Interviewer: The target is a carrier domain-containing protein from Actinomycetes: MSSVQNRFFGLLANKIGIETAALVPDATLESLDLDSLLLIELSVAVEKEFGVVVDETELSVERTLGDVLATLDEKLAVQA

The starting nanobody, numbered sequentially, is: QVQLQESGGGLVQAGGSLRLSCAASGSISSDAPFGWYRQAPGKEREFVAAISYSGRTLYADSVKGRFTISRDNAKNTVYLQMNSLKPEDTAVYYCAVRPGPSSARKYWGQGTQVTVSS

A model of the two together, with the target as the first chain:
């Protein structure tokens, strides 16, 4: 399990309050009840934790956590 | 406990401007995001704008370029500057906040009416 995934899921559990059991790669953001306020909060938390911006248009509710992780990994690779 | 009080609504002619305020009180973390939503008669409540503590913003497509959300963190107050108003902007506008990290609960104000006449 990558440290990026562990840190990202940690943000969802600790900053957003999603139950750890619900944090699976196939879960959609919609299934986790992430509304626009939570999505902007998540975007800020990701920027603070990882130093990259995953904006709200990249966090659409039909995307899965795995999709968002892939976007995050991509941005971190470019930053390096 | 969190309380939100909107103000600044009213009647305005198309093309006009209004500035809404939302004063928040109670146990609200410094990281709390705020948003504005609106509900027109017979329609579902829809997202208008959101702002993070750090000033990052998100807007609905229908209001981009016309509305500006801002916040004063020292006063726990959020503003919505509405310019170039159109009759379709007529709605009750609600302020919302998620007051703490990990909070699943979103708190709503009682709403302020904005009416845009042609």
């Amino acid at each position: 399990m990558s440290s990026v995934q562990n840190r990202f899921f940690g943000l969802l559990a600790n900053k957003i309050g999603i139950e750890t059991a619900a944090l699976v790669p196939d879960a959609t953001l919609e299934s986790l009840d992430l509304d626009s306020l939570l999505l902007i909060e998540l975007s800020v938390a990701v920027e603070k934790e990882f130093g990259v911006v995953v904006d709200e248009t990249e966090l659409s509710v039909e995307r899965t956590l795995g999709d968002v992780l892939a976007t995050l990994d991509e941005k971190l690779a470019v930053q390096a | 406990q969190v309380q939100l009080q909107e103000s600044g609504g009213g009647l305005v002619q198309a093309g006009g401007s209004l500035r809404l305020s939302c004063a928040a009180s109670g146990s609200i973390s410094s990281d709390a995001p705020f948003g504005w939503y609106r509900q027109a008669p017979g329609k579902e409540r829809e997202f208008v704008a959101a702002i993070s503590y750090s000033g990052r913003t998100l807007y609905a497509d229908s209001v981009k370029g016309r509305f500006t959300i801002s916040r004063d963190n020292a006063k726990n107050t959020v503003y919505l500057q509405m310019n170039s108003l159109k009759p379709e902007d007529t709605a009750v506008y609600y302020c919302a906040v998620r007051p703490g990290p990990s909070s699943a609960r979103k708190y709503w104000g009682q709403g302020t009416q904005v009416t845009v006449s042609s």

Designer: All structures and binding outcomes here are computed, not measured.

Interviewer: The first mutant has S to W at position 54, R to W at 56 and S to T at 102. Does it attach better?

Designer: No, it is predicted to attach less well, with no reliable placement. In CDR2, R56 forms a salt bridge with target E47, which tryptophan cannot replace, though any of the edits could be responsible.

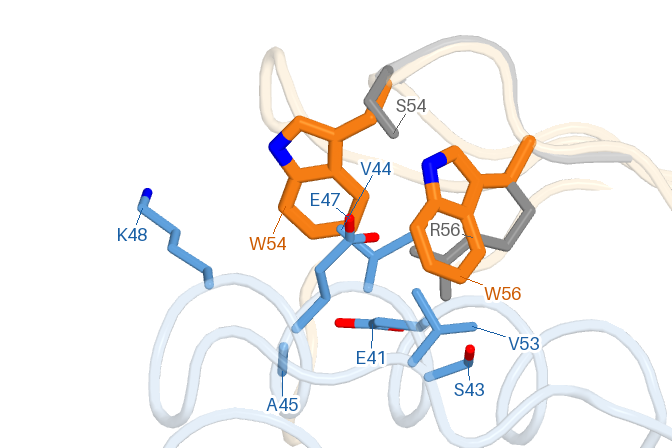
The edits to W54 and W56 near target S43, V44 and E47, with old side chains gray, new ones orange and target residues blue. Here and below, any dashes link polar atoms that lie close in one sampled model; only those that persist from model to model count as bonds in the text.

Interviewer: Do G to R at position 35, S to N at 102 and S to R at 103 compromise binding?

Designer: Yes, predicted binding suffers and the pose is uncertain. G35 grazes target L37, and S102 hydrogen-bonds to target N14's backbone. Larger side chains may crowd these spots.

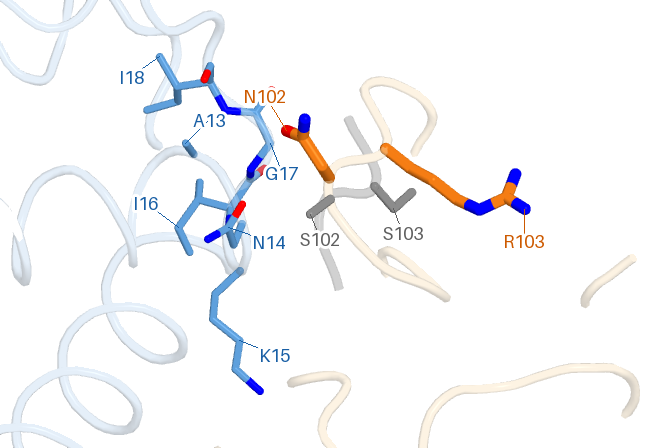
The edits to N102 and R103 near target N14 and K15.

Interviewer: With S to A at position 52, S to D at 54 and A to L at 104, is affinity lost?

Designer: No, predicted affinity rises, making this the baseline. A52 keeps the contact with target I40, while L104 in CDR3 adds a hydrophobic one with target L38. The binder's R98 gains a salt bridge to target E41, and its Y37 a hydrogen bond to target D35. The edits share the credit.

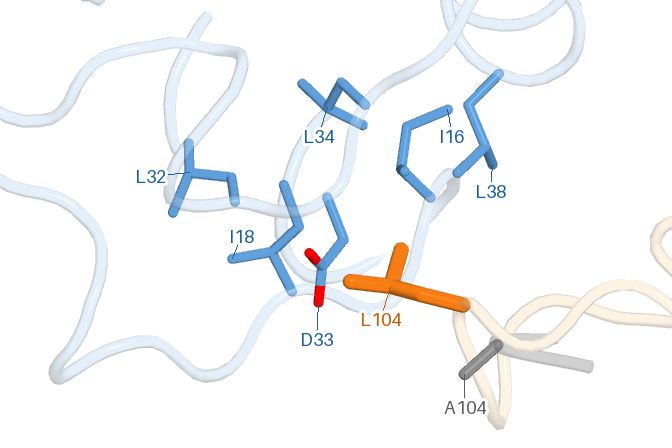
The edit to L104 near target I16, I18 and L38.

Interviewer: Is attachment better after D to Y at position 54, R to G at 56 and R to H at 98?

Designer: No, it is modelled as weaker, without a settled pose. The salt bridges to target E47 and E41 both depend on the removed arginines, a plausible cost.

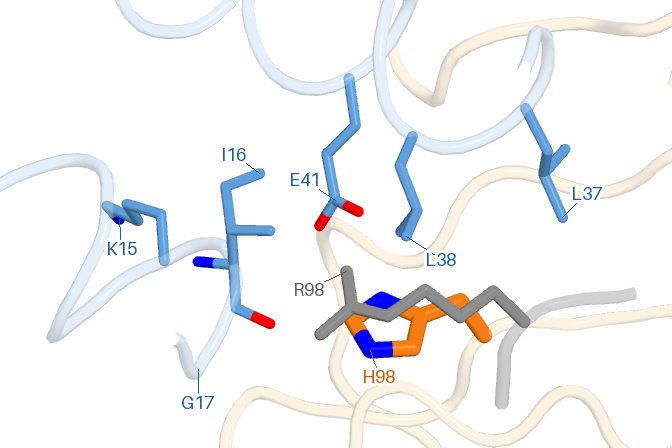
The edit to H98 near target I16, L38 and E41.

Interviewer: Does P to H at position 33 compromise binding?

Designer: Yes, severely in the prediction, and no clear pose emerges. P33 in CDR1 rests against target L37 and E41, where a larger, polar ring probably fits poorly.

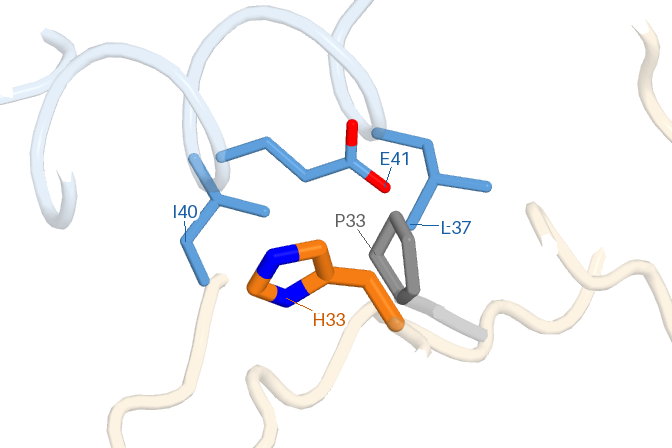
The edit to H33 near target L37 and E41.

Interviewer: Does the mutant with D to T at position 31, F to W at 34 and G to P at 35 lose affinity?

Designer: No, predicted affinity is about preserved, but in a different pose. P35 meets target I40, whereas G35 brushed target L37, and W34 has no stable contact. The baseline stays.

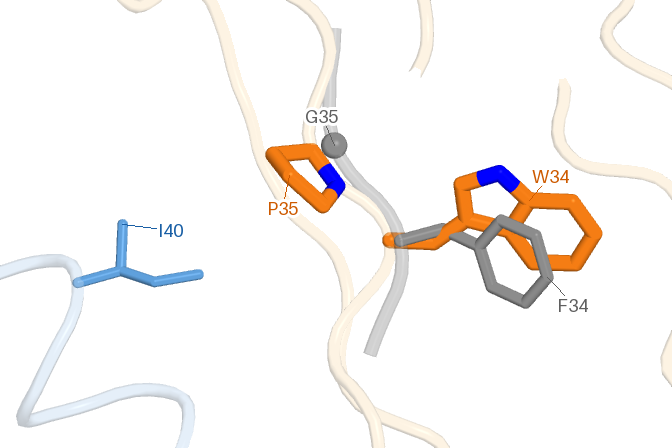
The edits to W34 and P35, with target I40.

Interviewer: Do Y to R at position 53, L to V at 58 and L to S at 104 improve attachment?

Designer: No, predicted attachment is far weaker, with no trustworthy pose. L58 lies against target S36 and E56, and L104 against target L38. Shortening both may cost contact, while R53 could repel target K48.

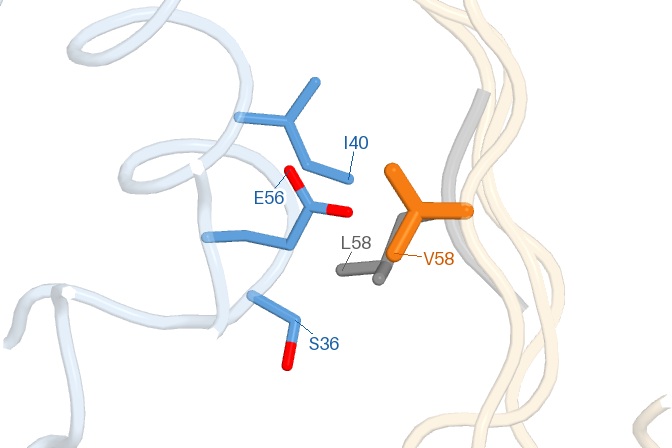
The edit to V58 near target S36 and E56.

Interviewer: Do Y to T at position 53, R to L at 56 and T to L at 57 compromise binding?

Designer: Yes, the predicted loss is large and the placement unresolved. Y53 and T57 only skim the target, so I suspect position 56: leucine cannot reproduce arginine's bonds to target S43 and E47.

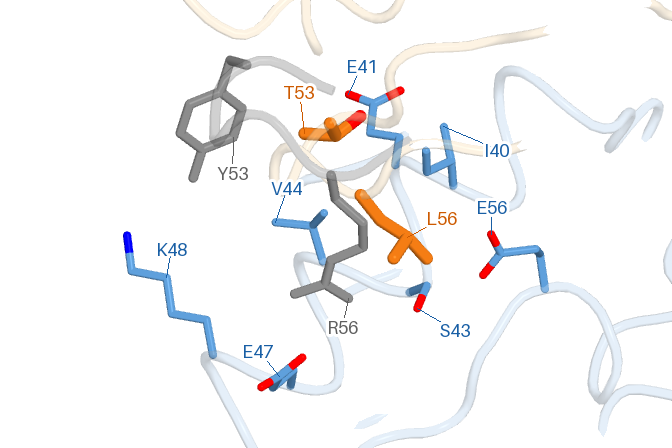
The edits to T53 and L56 near target S43, V44 and E47.

Interviewer: Is affinity lost with P to F at position 33, T to K at 57 and R to S at 98?

Designer: Yes, computed affinity falls, with no convincing pose. Phenylalanine may crowd target L37, and serine probably cannot span target I16, L38 and E41 as R98 does.

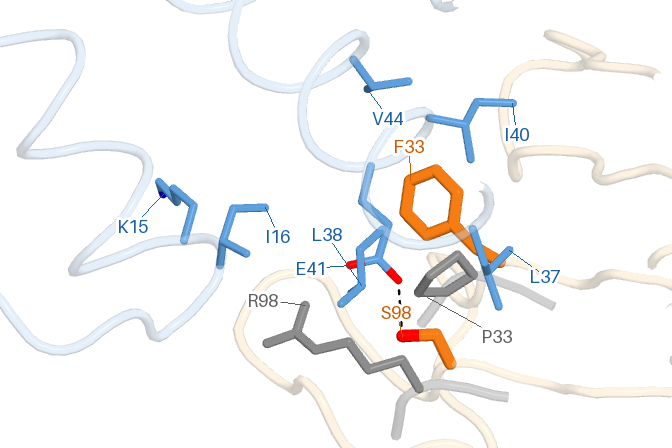
The edits to F33 and S98 near target L37, L38 and E41.

Interviewer: Does it attach better with P to A at position 99, P to V at 101 and L to A at 104?

Designer: No, it is predicted to attach about as before, so the baseline stands. V101 settles against target K15 while A104 loosens the contact with target L38, changes that may offset each other.

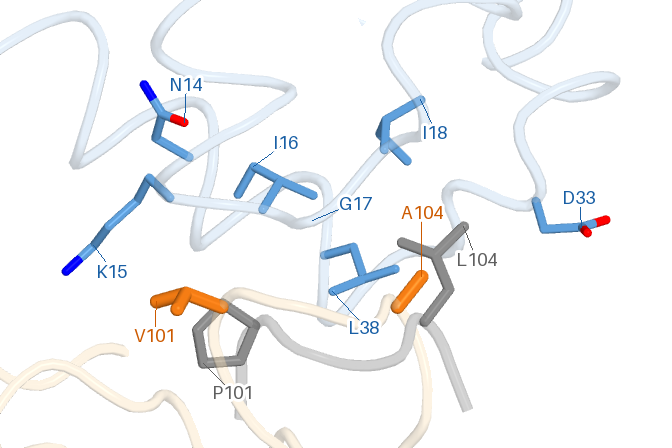
The edits to V101 and A104 near target K15 and L38.

Interviewer: Do F to R at position 34, D to W at 54 and L to F at 104 compromise binding?

Designer: Yes, heavily in the model, which finds no dependable pose. A charge near target L37 or bulky rings beside target V44 and L38 could each interfere.

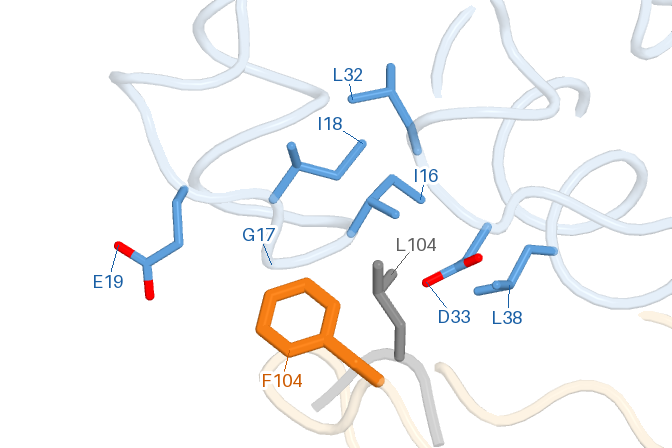
The edit to F104 near target I16, I18 and L38.

Interviewer: Do L to N at position 58, R to Y at 98 and G to D at 100 cost affinity?

Designer: No, predicted affinity increases, and this becomes the baseline. Y98 gives up arginine's bonds to target I16 and E41, but lies against target L37 and L38 and takes over from binder Y37 in hydrogen-bonding to target D35. A ring with a hydroxyl suits that mixed patch, though its effect isn't isolated. N58 retains contact with target E56, and D100 has no steady partner.

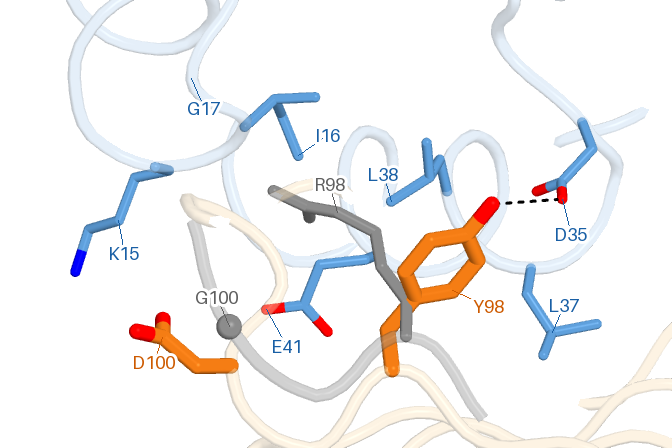
The edits to Y98 and D100 near target D35, L37 and L38.

Interviewer: Does Y to S at position 53 make it attach better?

Designer: Yes, it is predicted to attach better, and is carried forward. Y53 has no lasting contact in the baseline, whereas S53 hydrogen-bonds to target E41 through both backbone and side chain. Binder D54 also settles against target V44. The smaller residue probably lets CDR2 approach more closely.

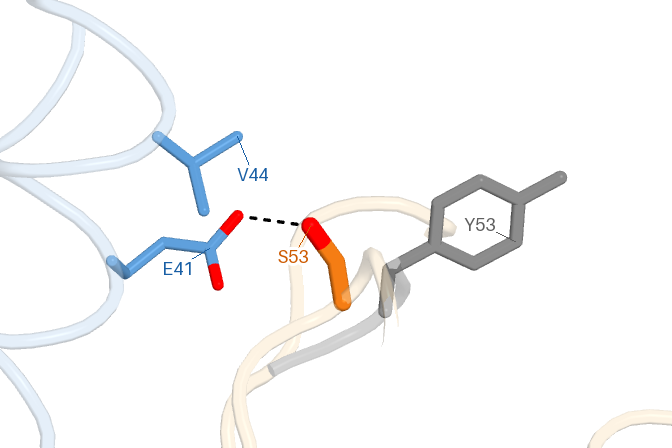
The edit to S53 near target E41 and V44.

Interviewer: Do D to T at position 54, Y to F at 98 and S to R at 102 compromise binding?

Designer: Yes, predicted binding is far worse. F98 keeps the hydrophobic contacts but lacks the hydroxyl for target D35, and binder L104 leaves target L38. T54 still meets target V44 but carries no charge, and R102 trades a backbone bond with target K15 for a bond to target N14. The causes can't be separated.

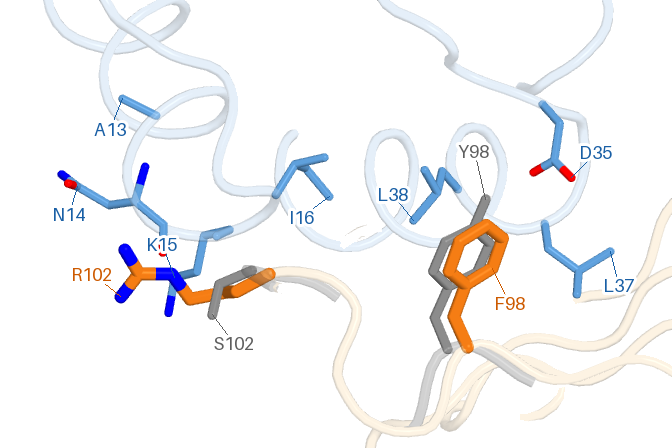
The edits to F98 and R102 near target N14, K15 and D35.

Interviewer: Is affinity lost with G to S at position 35, S to L at 53 and A to V at 96?

Designer: Yes, computed affinity drops sharply and the pose is unclear. Leucine lacks serine's hydroxyl for target E41, and the other edits add bulk near target L37.

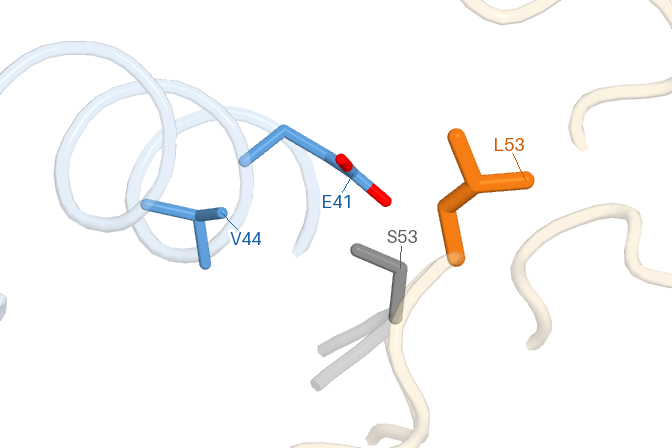
The edit to L53 near target E41 and V44.

Interviewer: Does D to E at position 54 improve attachment?

Designer: No, predicted attachment weakens. E54 keeps the charge and the contact with target V44, and binder R56 even regains a bond to target S43's backbone. The contacts don't explain the loss.

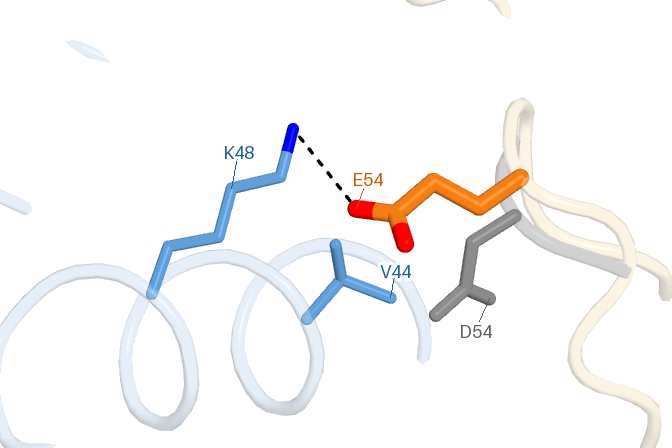
The edit to E54 near target V44 and K48.

Interviewer: Does D to R at position 54 compromise binding?

Designer: Yes, greatly, according to the prediction. R54 still reaches target V44 but puts a positive charge beside target K48, so repulsion is a likely contributor.

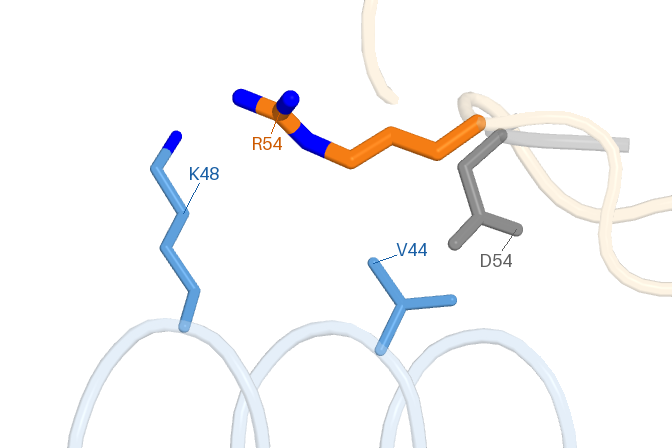
The edit to R54 near target V44 and K48.

Interviewer: Does G to V at position 35 cost affinity?

Designer: Yes, the predicted loss is large, with no credible pose. This pose may leave little room beside target L37. Proline is tolerated here, but with other edits and in a different pose.

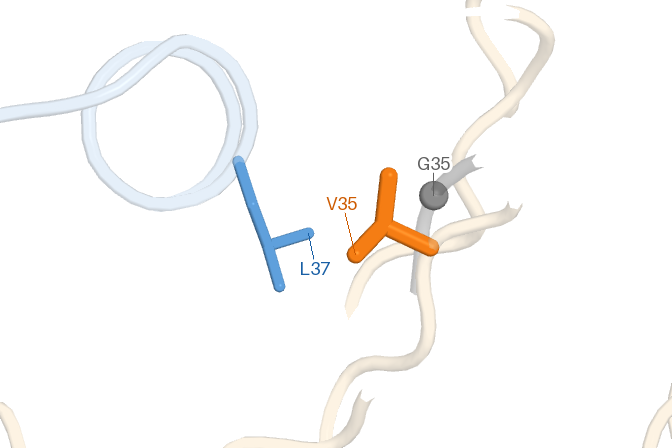
The edit to V35 near target L37.

Interviewer: Which design is best overall?

Designer: The one carrying A52, S53, D54, N58, Y98, D100 and L104. Its predicted binding is far better than the start's, with moderate confidence in the interface: QVQLQESGGGLVQAGGSLRLSCAASGSISSDAPFGWYRQAPGKEREFVAAIASDGRTNYADSVKGRFTISRDNAKNTVYLQMNSLKPEDTAVYYCAVYPDPSSLRKYWGQGTQVTVSS

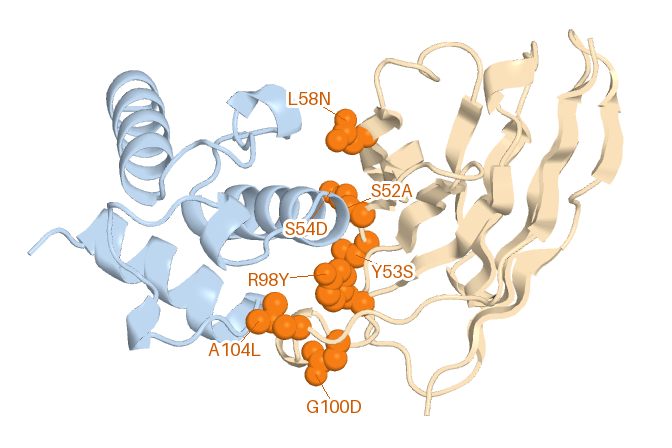
The final complex, with the target pale blue, the binder pale orange and side chains that differ from the start as orange spheres.

Interviewer: What does this target want from a binder?

Designer: The predictions favor nonpolar contact with the target's L37, L38, I40 and V44, and polar partners for its nearby acids. On the binder, that means compact P33 against target L37, small A52 against target I40, and L104 against target I16, I18 and L38. S53 hydrogen-bonds to target E41, R56 pairs with target E47, and Y98 and K106 engage target D35. Short, acidic D54 suits the spot beside target V44 and K48.

The predictions disfavor histidine at binder position 33, valine at 35, tyrosine at 53, and glutamate or especially arginine at 54. Replacing R56 also looks risky, though that evidence comes only from combined edits.